# A nanobody interface on a bacterial thioredoxin family protein

The target was a bacterial protein of the thioredoxin family, possibly one domain of a longer chain. Its site comprised two helical stretches and a loop leading into one of them.

Target sequence: MPEEETGPVIKILGPGCPNCRRLEELVMEVLAELNLAVAVETVKDINEIAAHGVFGTPALIINKEIKVMGKVPGREALKEWLSGLHA

Starting nanobody (VHH) sequence: QVQLQESGGGLVQAGGSLRLSCAASGSVSIIWETGWYRQAPGKQRELLASINFLGGTDYADSVKDRFTISRDNAKNTVYLQINSLKPEDTAVYYCNSDINDDYRGNEPYWGQGTQVTVSS

Predicted starting complex, target first:
């Protein structure tokens, strides 16, 4: 069975709803602003999304921690979270 | 906190034009989408036009030839140019925007409305 220890730092979970696309856009904009090159995975399969234990989409996972579920976070809140990924 | 305010309404003769403004103020990071609506007495509120953050627009068939939606991101303002006005266009005009608040995230906002009255 594959090991998950080295998985993507950022996961965006959602089946492609409007807010799911907005979260993707926002994450990419903030990563570019911060000049961060981190792995981002988008999970759109409903069964895989449910397997992550989320009950609402979009969901944002950073370093295996669910940061938001069922909403798009504020840009400055997201920027604070992602700034912690800088080496 | 985010607030929306409409302006630019008033009394105008048939055939005239107005430019309505929908200004967002406060902790606005991104305006994802704005729709202009109107509601006449005794009628349901109807969507007239929308514009998204990429500049994509959509119009109701009833106003497509006379109304133009546009935006000015530097001013956080969305405009509705309403031309060739008819008495049937008399209504309160509202804007509704999906906005990313810096710390609260995405929320919908409504303005309080601006009255447009078209005399024959």
């Amino acid at each position: 069975m594959p090991e998950e220890e080295t998985g993507p730092v950022i996961k965006i979970l959602g089946p492609g709803c409007p807010n799911c696309r907005r979260l993707e856009e926002l994450v990419m904009e903030v990563l570019a602003e911060l000049n961060l090159a981190v792995a981002v995975e988008t999970v759109k399969d409903i069964n895989e999304i449910a397997a992550h234990g989320v009950f609402g989409t979009p969901a944002l996972i950073i370093n295996k921690e669910i940061k938001v579920m069922g909403k798009v976070p504020g840009r400055e809140a997201l920027k604070e979270w992602l700034s912690g990924l800088h080496a | 906190q985010v607030q929306l305010q409409e302006s630019g309404g008033g009394l105008v003769q048939a055939g005239g034009s107005l430019r309505l403004s929908c200004a967002a103020s406060g902790s606005v990071s991104i305006i994802w989408e704005t729709g202009w609506y109107r509601q006449a007495p005794g009628k349901q509120r109807e969507l007239l036009a929308s514009i998204n953050f990429l500049g994509g627009t959509d119009y109701a068939d009833s106003v497509k030839d006379r109304f133009t939606i546009s935006r000015d991101n530097a001013k956080n303002t969305v405009y509705l140019q309403i031309n060739s006005l008819k008495p049937e266009d008399t209504a309160v005009y509202y804007c509704n925007s999906d906005i990313n608040d810096d710390y609260r995230g995405n929320e919908p906002y409504w303005g309080q409305g601006t009255q447009v009255t078209v005399s024959s």

On the target, one helical stretch supplied Asn19, Arg22, Glu25, Leu26 and Glu29, the loop supplied Val72, Pro73 and Gly74, and the following helix added Arg75, Glu76 and Lys79. The binder faced the first stretch with CDR1, CDR2 and Asp98 of CDR3, while much of the rest of CDR3 lay along the loop and the helix beyond. Numbering is sequential along each chain and follows no antibody scheme.

All structures and outcomes here were computed predictions, and none was measured in a laboratory. Each mutant was made from the running best and compared with it.

## CDR3 and CDR1 at the target's loop and helices

The change N100T ranked far worse than the starting design. Binder Asn100, in CDR3, had hydrogen-bonded to the backbone of target Pro73 and Arg75 and rested against Gly74, whereas the mutant could not be placed reliably. Threonine branches close to the main chain, and its hydroxyl probably could not reach where the amide had.

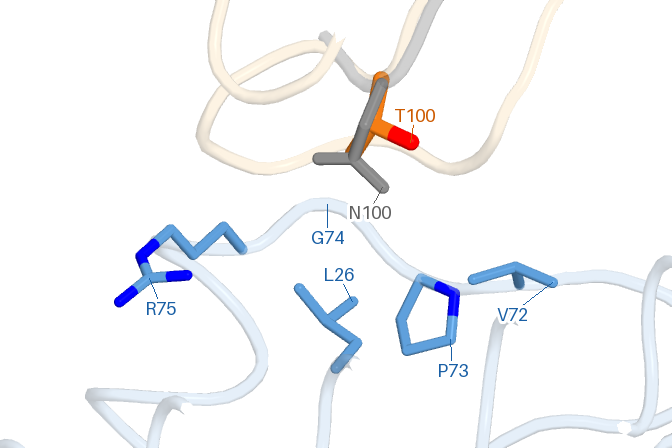
N100T, laid onto the earlier design's pose, with the old side chain gray, the new one orange and target Leu26 and Val72 to Arg75 blue. Dashes in these pictures mark polar contacts in a single prediction; only those that persist from model to model count as bonds in the text.

Together, E33W and D102T scored below the starting design. Binder Glu33 in CDR1 had formed a salt bridge with target Arg22, and binder Asp102 in CDR3 had made main-chain hydrogen bonds with target Arg75, Glu76 and Ala77. No dependable arrangement emerged for the mutant. Losing the salt bridge was a plausible cause, but the effects of the two changes could not be separated.

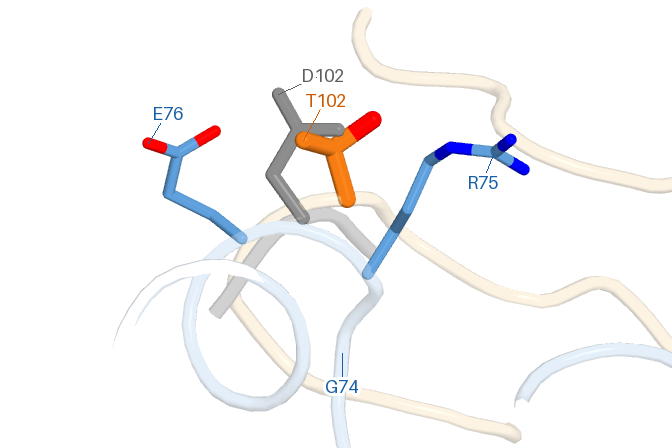
D102T beside target Gly74, Arg75 and Glu76.

## Around target Glu25 and Glu76

L54R, in CDR2, came out ahead in the prediction and became the running best. Binder Leu54 had made no consistent contact, whereas the arginine formed a salt bridge with target Glu25. That glutamate already lay against binder Trp32 and Phe53, and a long, positive side chain probably helped by giving its charge a partner.

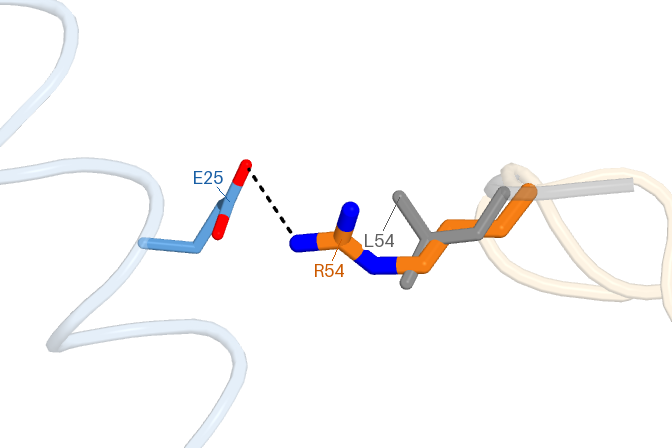
L54R with target Glu25.

D102Y was predicted to stabilize the complex and was carried forward alongside Arg54. Binder Asp102 had held a negative charge close to target Glu76. Tyrosine removed that pairing of like charges, kept the main-chain hydrogen bonds with target Arg75 and Glu76, though not Ala77, and lay against both Arg75 and Glu76. Elsewhere, binder Ser29 gained a hydrogen bond to target Arg75, binder Asn100 lost its packing against target Gly74, and binder Tyr103 lost its contacts with target Ala77 and Glu80. Relief of repulsion and the broad surface of the ring apparently outweighed these losses.

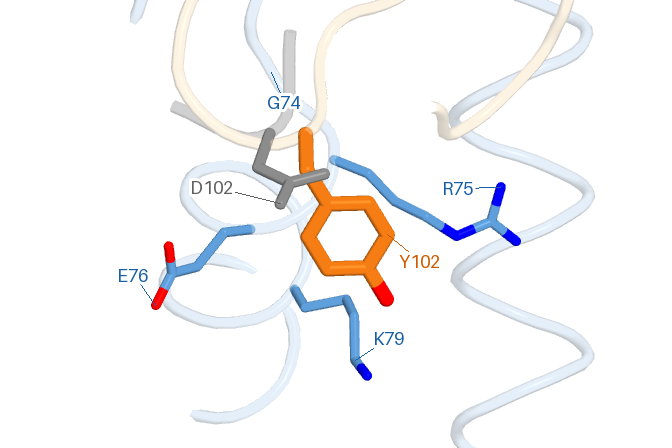
D102Y among target Gly74, Arg75, Glu76 and Lys79.

## Around target Arg75 and Arg22

The mutant carrying S29A and Y102L ranked worse than the running best. In CDR1, binder Ala29 still touched target Arg75 but lacked the hydroxyl for a hydrogen bond. Binder Leu102 retained the main-chain bonds and the packing against target Glu76, but no longer packed against Arg75. Both changes thus took something from the same arginine, and either could have caused the decline.

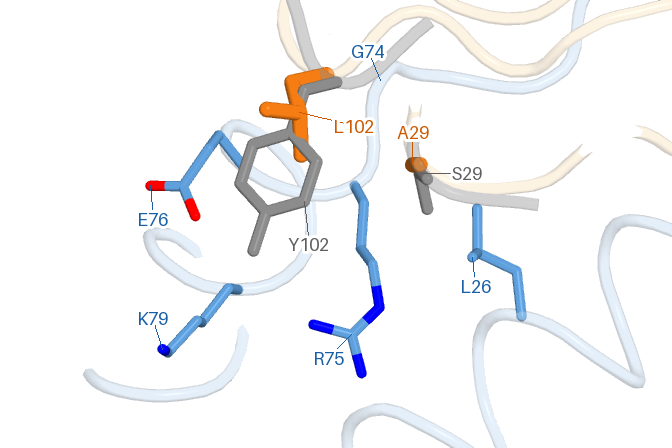
Y102L and S29A with target Leu26, Gly74, Arg75, Glu76 and Lys79.

Combining I30F with N106S put the design far behind in the prediction. Binder Ile30 in CDR1 had only grazed target Leu26, Glu29 and Arg75. Binder Asn106 in CDR3 had hydrogen-bonded to target Asn19 and met target Val72 through both packing and a main-chain bond. The mutant's position on the target was uncertain. Phenylalanine may have been too bulky, serine too short to reach target Asn19, or both.

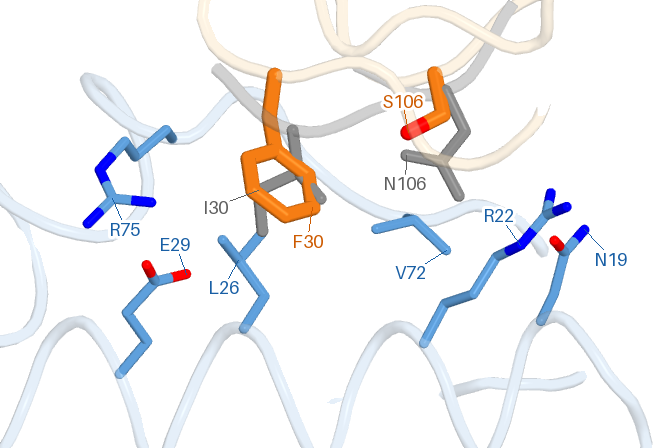
N106S and I30F with target Asn19, Arg22, Leu26, Glu29, Val72 and Arg75.

D98Y scored far below the running best. The salt bridge between binder Asp98 and target Arg22 was no longer possible, and the prediction settled on no clear complex. The ring that had suited binder position 102 failed here, probably because this aspartate faced an opposite charge, although added bulk could also have contributed.

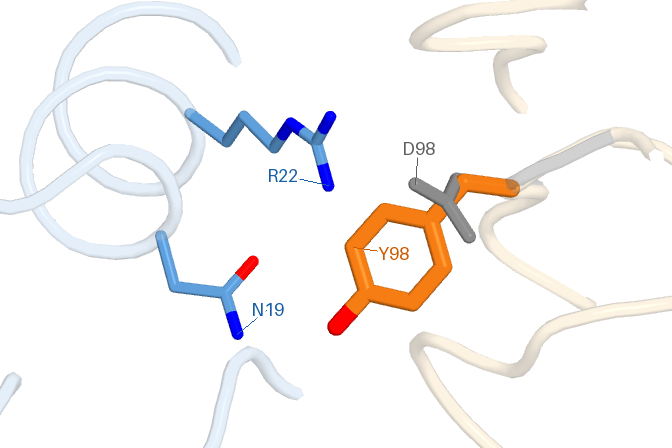
D98Y, overlaid on the earlier design's pose, with target Asn19 and Arg22.

S29D and R104K together ranked about level with the running best and were not kept. Binder Asp29 packed against target Arg75 and formed a salt bridge in place of the serine's hydrogen bond, while binder Asn100 lost its bond to the backbone of that arginine. In CDR3, Lys104 only skimmed the target loop, as Arg104 had. A new salt bridge therefore brought no net gain in this pairing, perhaps because the losses offset it.

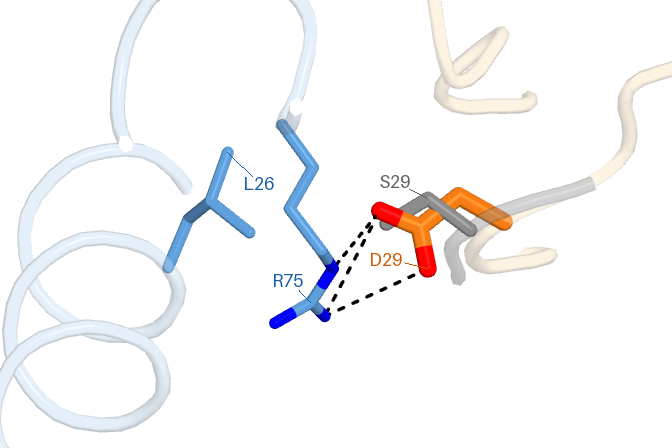
S29D near target Leu26 and Arg75.

With N100Q, the design ranked far worse. Binder Asn100 had bonded to the backbone of target Pro73 and Arg75, and the glutamine mutant had no well-defined placement. Glutamine keeps the amide but carries it one carbon farther out. Taken with the threonine result, this suggested that the position needed both the amide and the particular reach of asparagine.

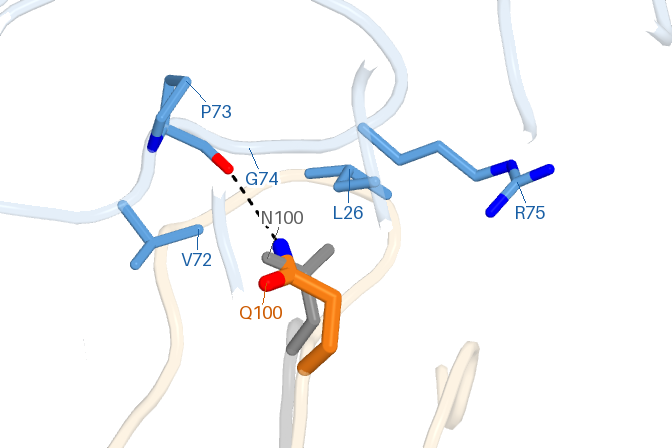
N100Q beside target Leu26 and Val72 to Arg75.

D98N was predicted to destabilize the complex greatly. Asparagine nearly matches aspartate in shape but is neutral, so it could not preserve the salt bridge to target Arg22, and the binder was not docked with any certainty. Since a small and a large neutral replacement both fared badly, negative charge was the likely requirement at binder position 98.

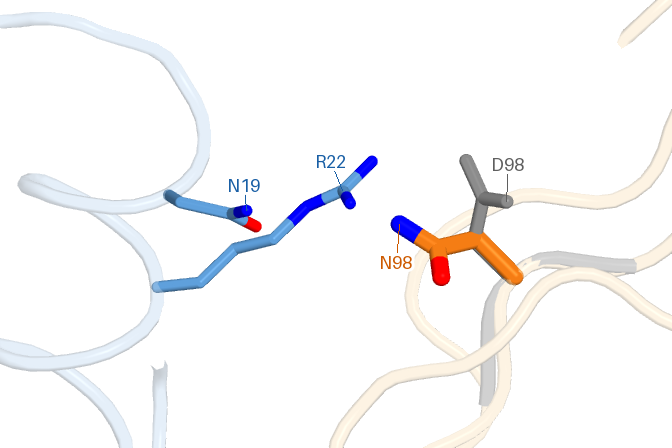
D98N, superposed on the earlier design's pose, with target Asn19 and Arg22.

Y102E came out far behind in the prediction. Binder Glu102 kept the main-chain bonds with target Arg75 and Glu76, but lost the ring's packing and returned a negative charge to the vicinity of Glu76. Binder Ser29 also lost its hydrogen bond to target Arg75, while binder Arg104 gained a backbone hydrogen bond with target Lys71. The result supported the inference that an acid was unsuited to position 102, even with those main-chain bonds in place.

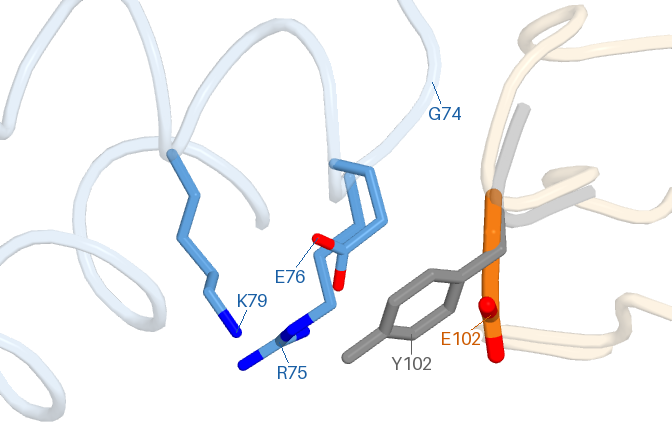
Y102E among target Gly74, Arg75, Glu76 and Lys79.

The CDR1 change W32M scored far below the running best. Binder Trp32 had lain across target Arg22, Glu25 and Leu26, and no reliable complex was modelled without it. A narrow, flexible methionine probably could not cover the leucine and the aliphatic portions of the two charged side chains as the flat indole had.

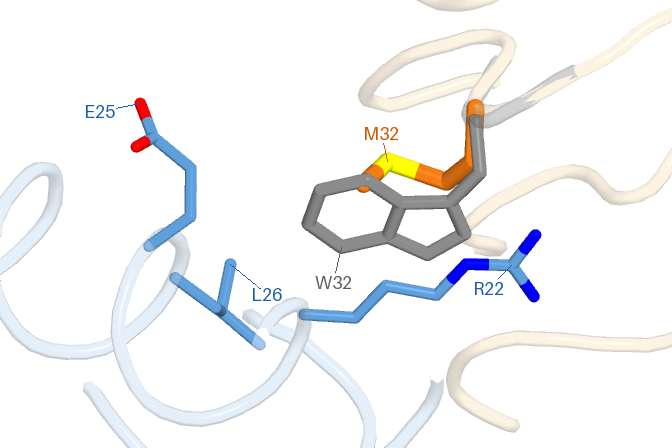
W32M, laid onto the earlier design's pose, with target Arg22, Glu25 and Leu26.

A mutant with both R54L and N100Y ranked far worse. It gave up the binder arginine that paired with target Glu25 and the binder amide that bonded to the backbone of target Pro73 and Arg75, and its placement was unresolved. Leucine at position 54 had already ranked below arginine, and the other replacements of Asn100 had fared badly alone. Both changes therefore probably contributed, in unknown proportions.

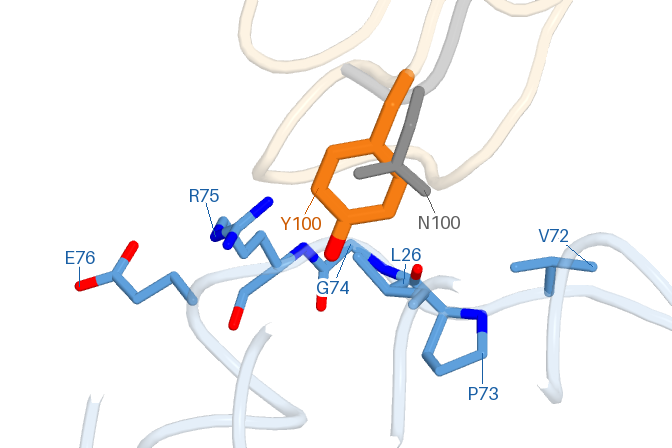
N100Y, overlaid on the earlier design's pose, with target Leu26 and Val72 to Glu76.

## CDR3 along target Lys71 to Glu76

N106V was predicted to destabilize the complex by a wide margin. Binder Val106 still packed against target Val72, but the main-chain bond to that residue and the hydrogen bond to target Asn19 were gone. Binder Asn100 also lost its bond to the backbone of target Arg75. Hydrophobic contact alone seemed insufficient here, and the branched valine may have shifted the neighboring part of CDR3.

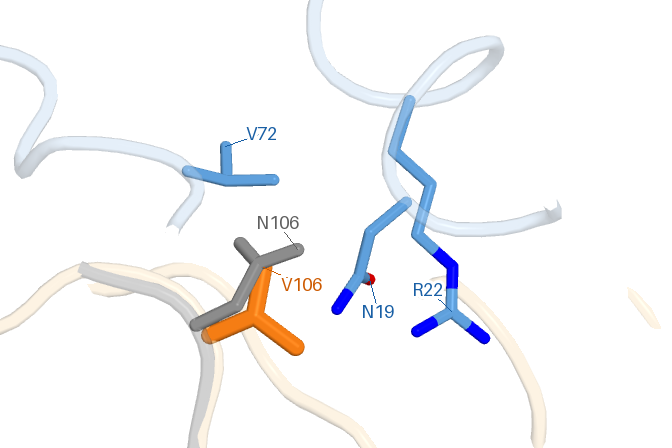
N106V with target Asn19, Arg22 and Val72.

R104G scored far below the running best. Binder Arg104 had made only glancing contact with target Lys71 and Gly74, and the glycine formed a new main-chain bond with the latter. Binder Trp32 and Asn100 gained contacts with target Val72, as did binder Tyr103 with target Ala77. However, binder Ser29 and Asn100 lost their hydrogen bonds to target Arg75, and binder Trp32 no longer packed against target Glu25. Glycine's flexibility may have let CDR3 settle differently, with the new contacts worth less than the old.

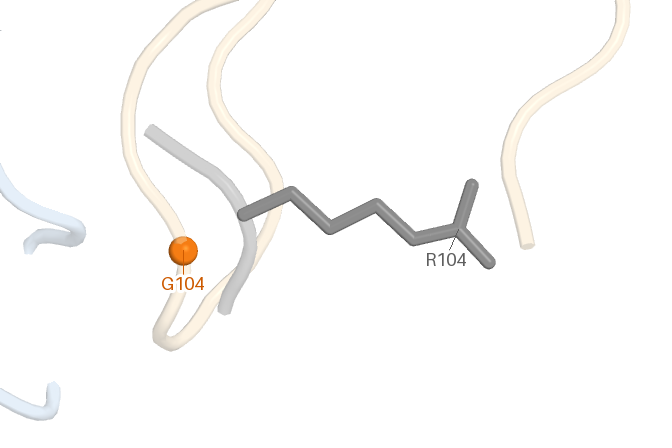
R104G in the binder, with no target residue near enough to be drawn.

Y103F and R104V together came out ahead in the prediction, and both entered the running best. Binder Phe103 lay against target Glu76 as the tyrosine had, and binder Val104 only brushed target Val72 and Gly74. The contacts did not explain the gain, and neither change was tested alone. The tyrosine had already lost its hydrogen bond to target Glu80, so its hydroxyl may have been dispensable, and valine may have restrained CDR3 in a way that glycine could not.

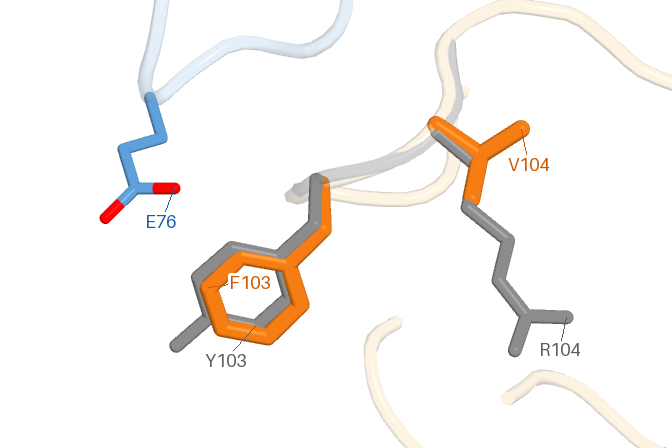
Y103F and R104V with target Glu76.

D101A ranked far worse than the new running best. Binder Asp101 and its alanine replacement both made only marginal contact with target Gly74 and Arg75, so the contacts offered no explanation. The aspartate may have supported the shape of CDR3, or complemented nearby positive charge from a distance.

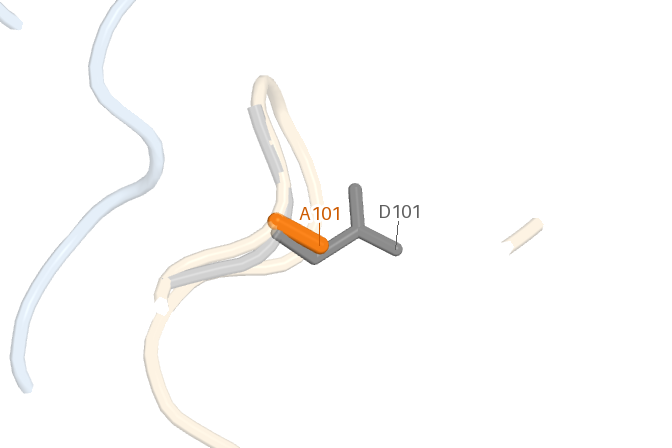
D101A in the binder, with no target residue close enough to show.

G105A fell far behind in the prediction. Binder Gly105 had lain lightly along target Val72, Pro73 and Gly74, and adding a methyl group left the binder without a trustworthy placement. There may have been no room for a side chain, or CDR3 may have needed a backbone bend that glycine adopts most easily.

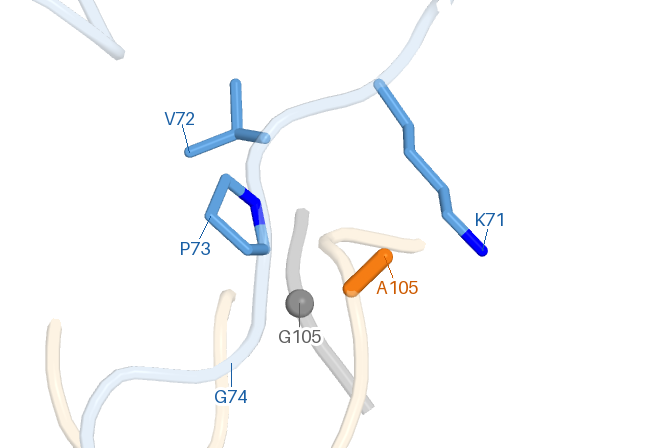
G105A beside target Lys71, Val72, Pro73 and Gly74.

## The interface as a whole

The best design overall carried L54R, D102Y, Y103F and R104V. It ranked far better than the starting design, and its interface was predicted with confidence.

Final sequence: QVQLQESGGGLVQAGGSLRLSCAASGSVSIIWETGWYRQAPGKQRELLASINFRGGTDYADSVKDRFTISRDNAKNTVYLQINSLKPEDTAVYYCNSDINDYFVGNEPYWGQGTQVTVSS

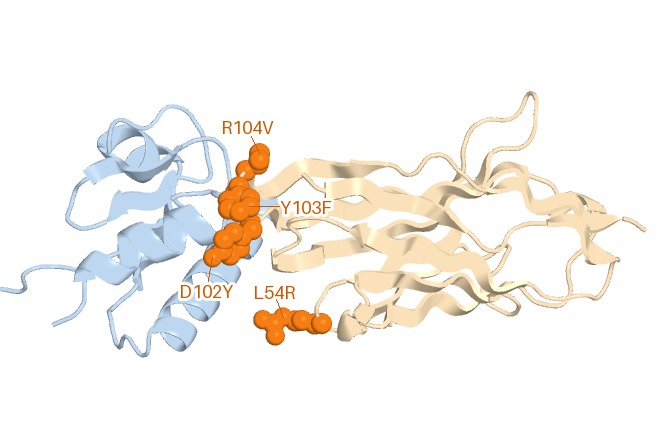
The whole final complex, with the target pale blue, the binder pale orange and the side chains that differ from the start as orange spheres.

Against the target's first helical stretch, the predictions favored complementary charges around a broad aromatic contact. Binder Asp98 and Glu33 paired with target Arg22, although only Asp98 was tested alone. Binder Arg54 paired with target Glu25, and binder Trp32 covered both charged target residues along with Leu26.

Along the target's loop and the following helix, the predictions favored asparagines at binder positions 100 and 106, which hydrogen-bonded to the target backbone, with Asn106 also reaching target Asn19. They preferred tyrosine at binder position 102, lying against target Arg75 and Glu76. Binder Ser29 offered Arg75 a polar partner, and binder Phe103 and Val104 were favored as a pair.

The changes to avoid, according to the predictions, were those that neutralized binder Asp98, put an acid at position 102 beside target Glu76, removed the ring of binder Trp32, or replaced either of those asparagines. Light contact did not make a CDR3 position free to vary: the predictions favored keeping Asp101 and Gly105, and keeping glycine out of position 104.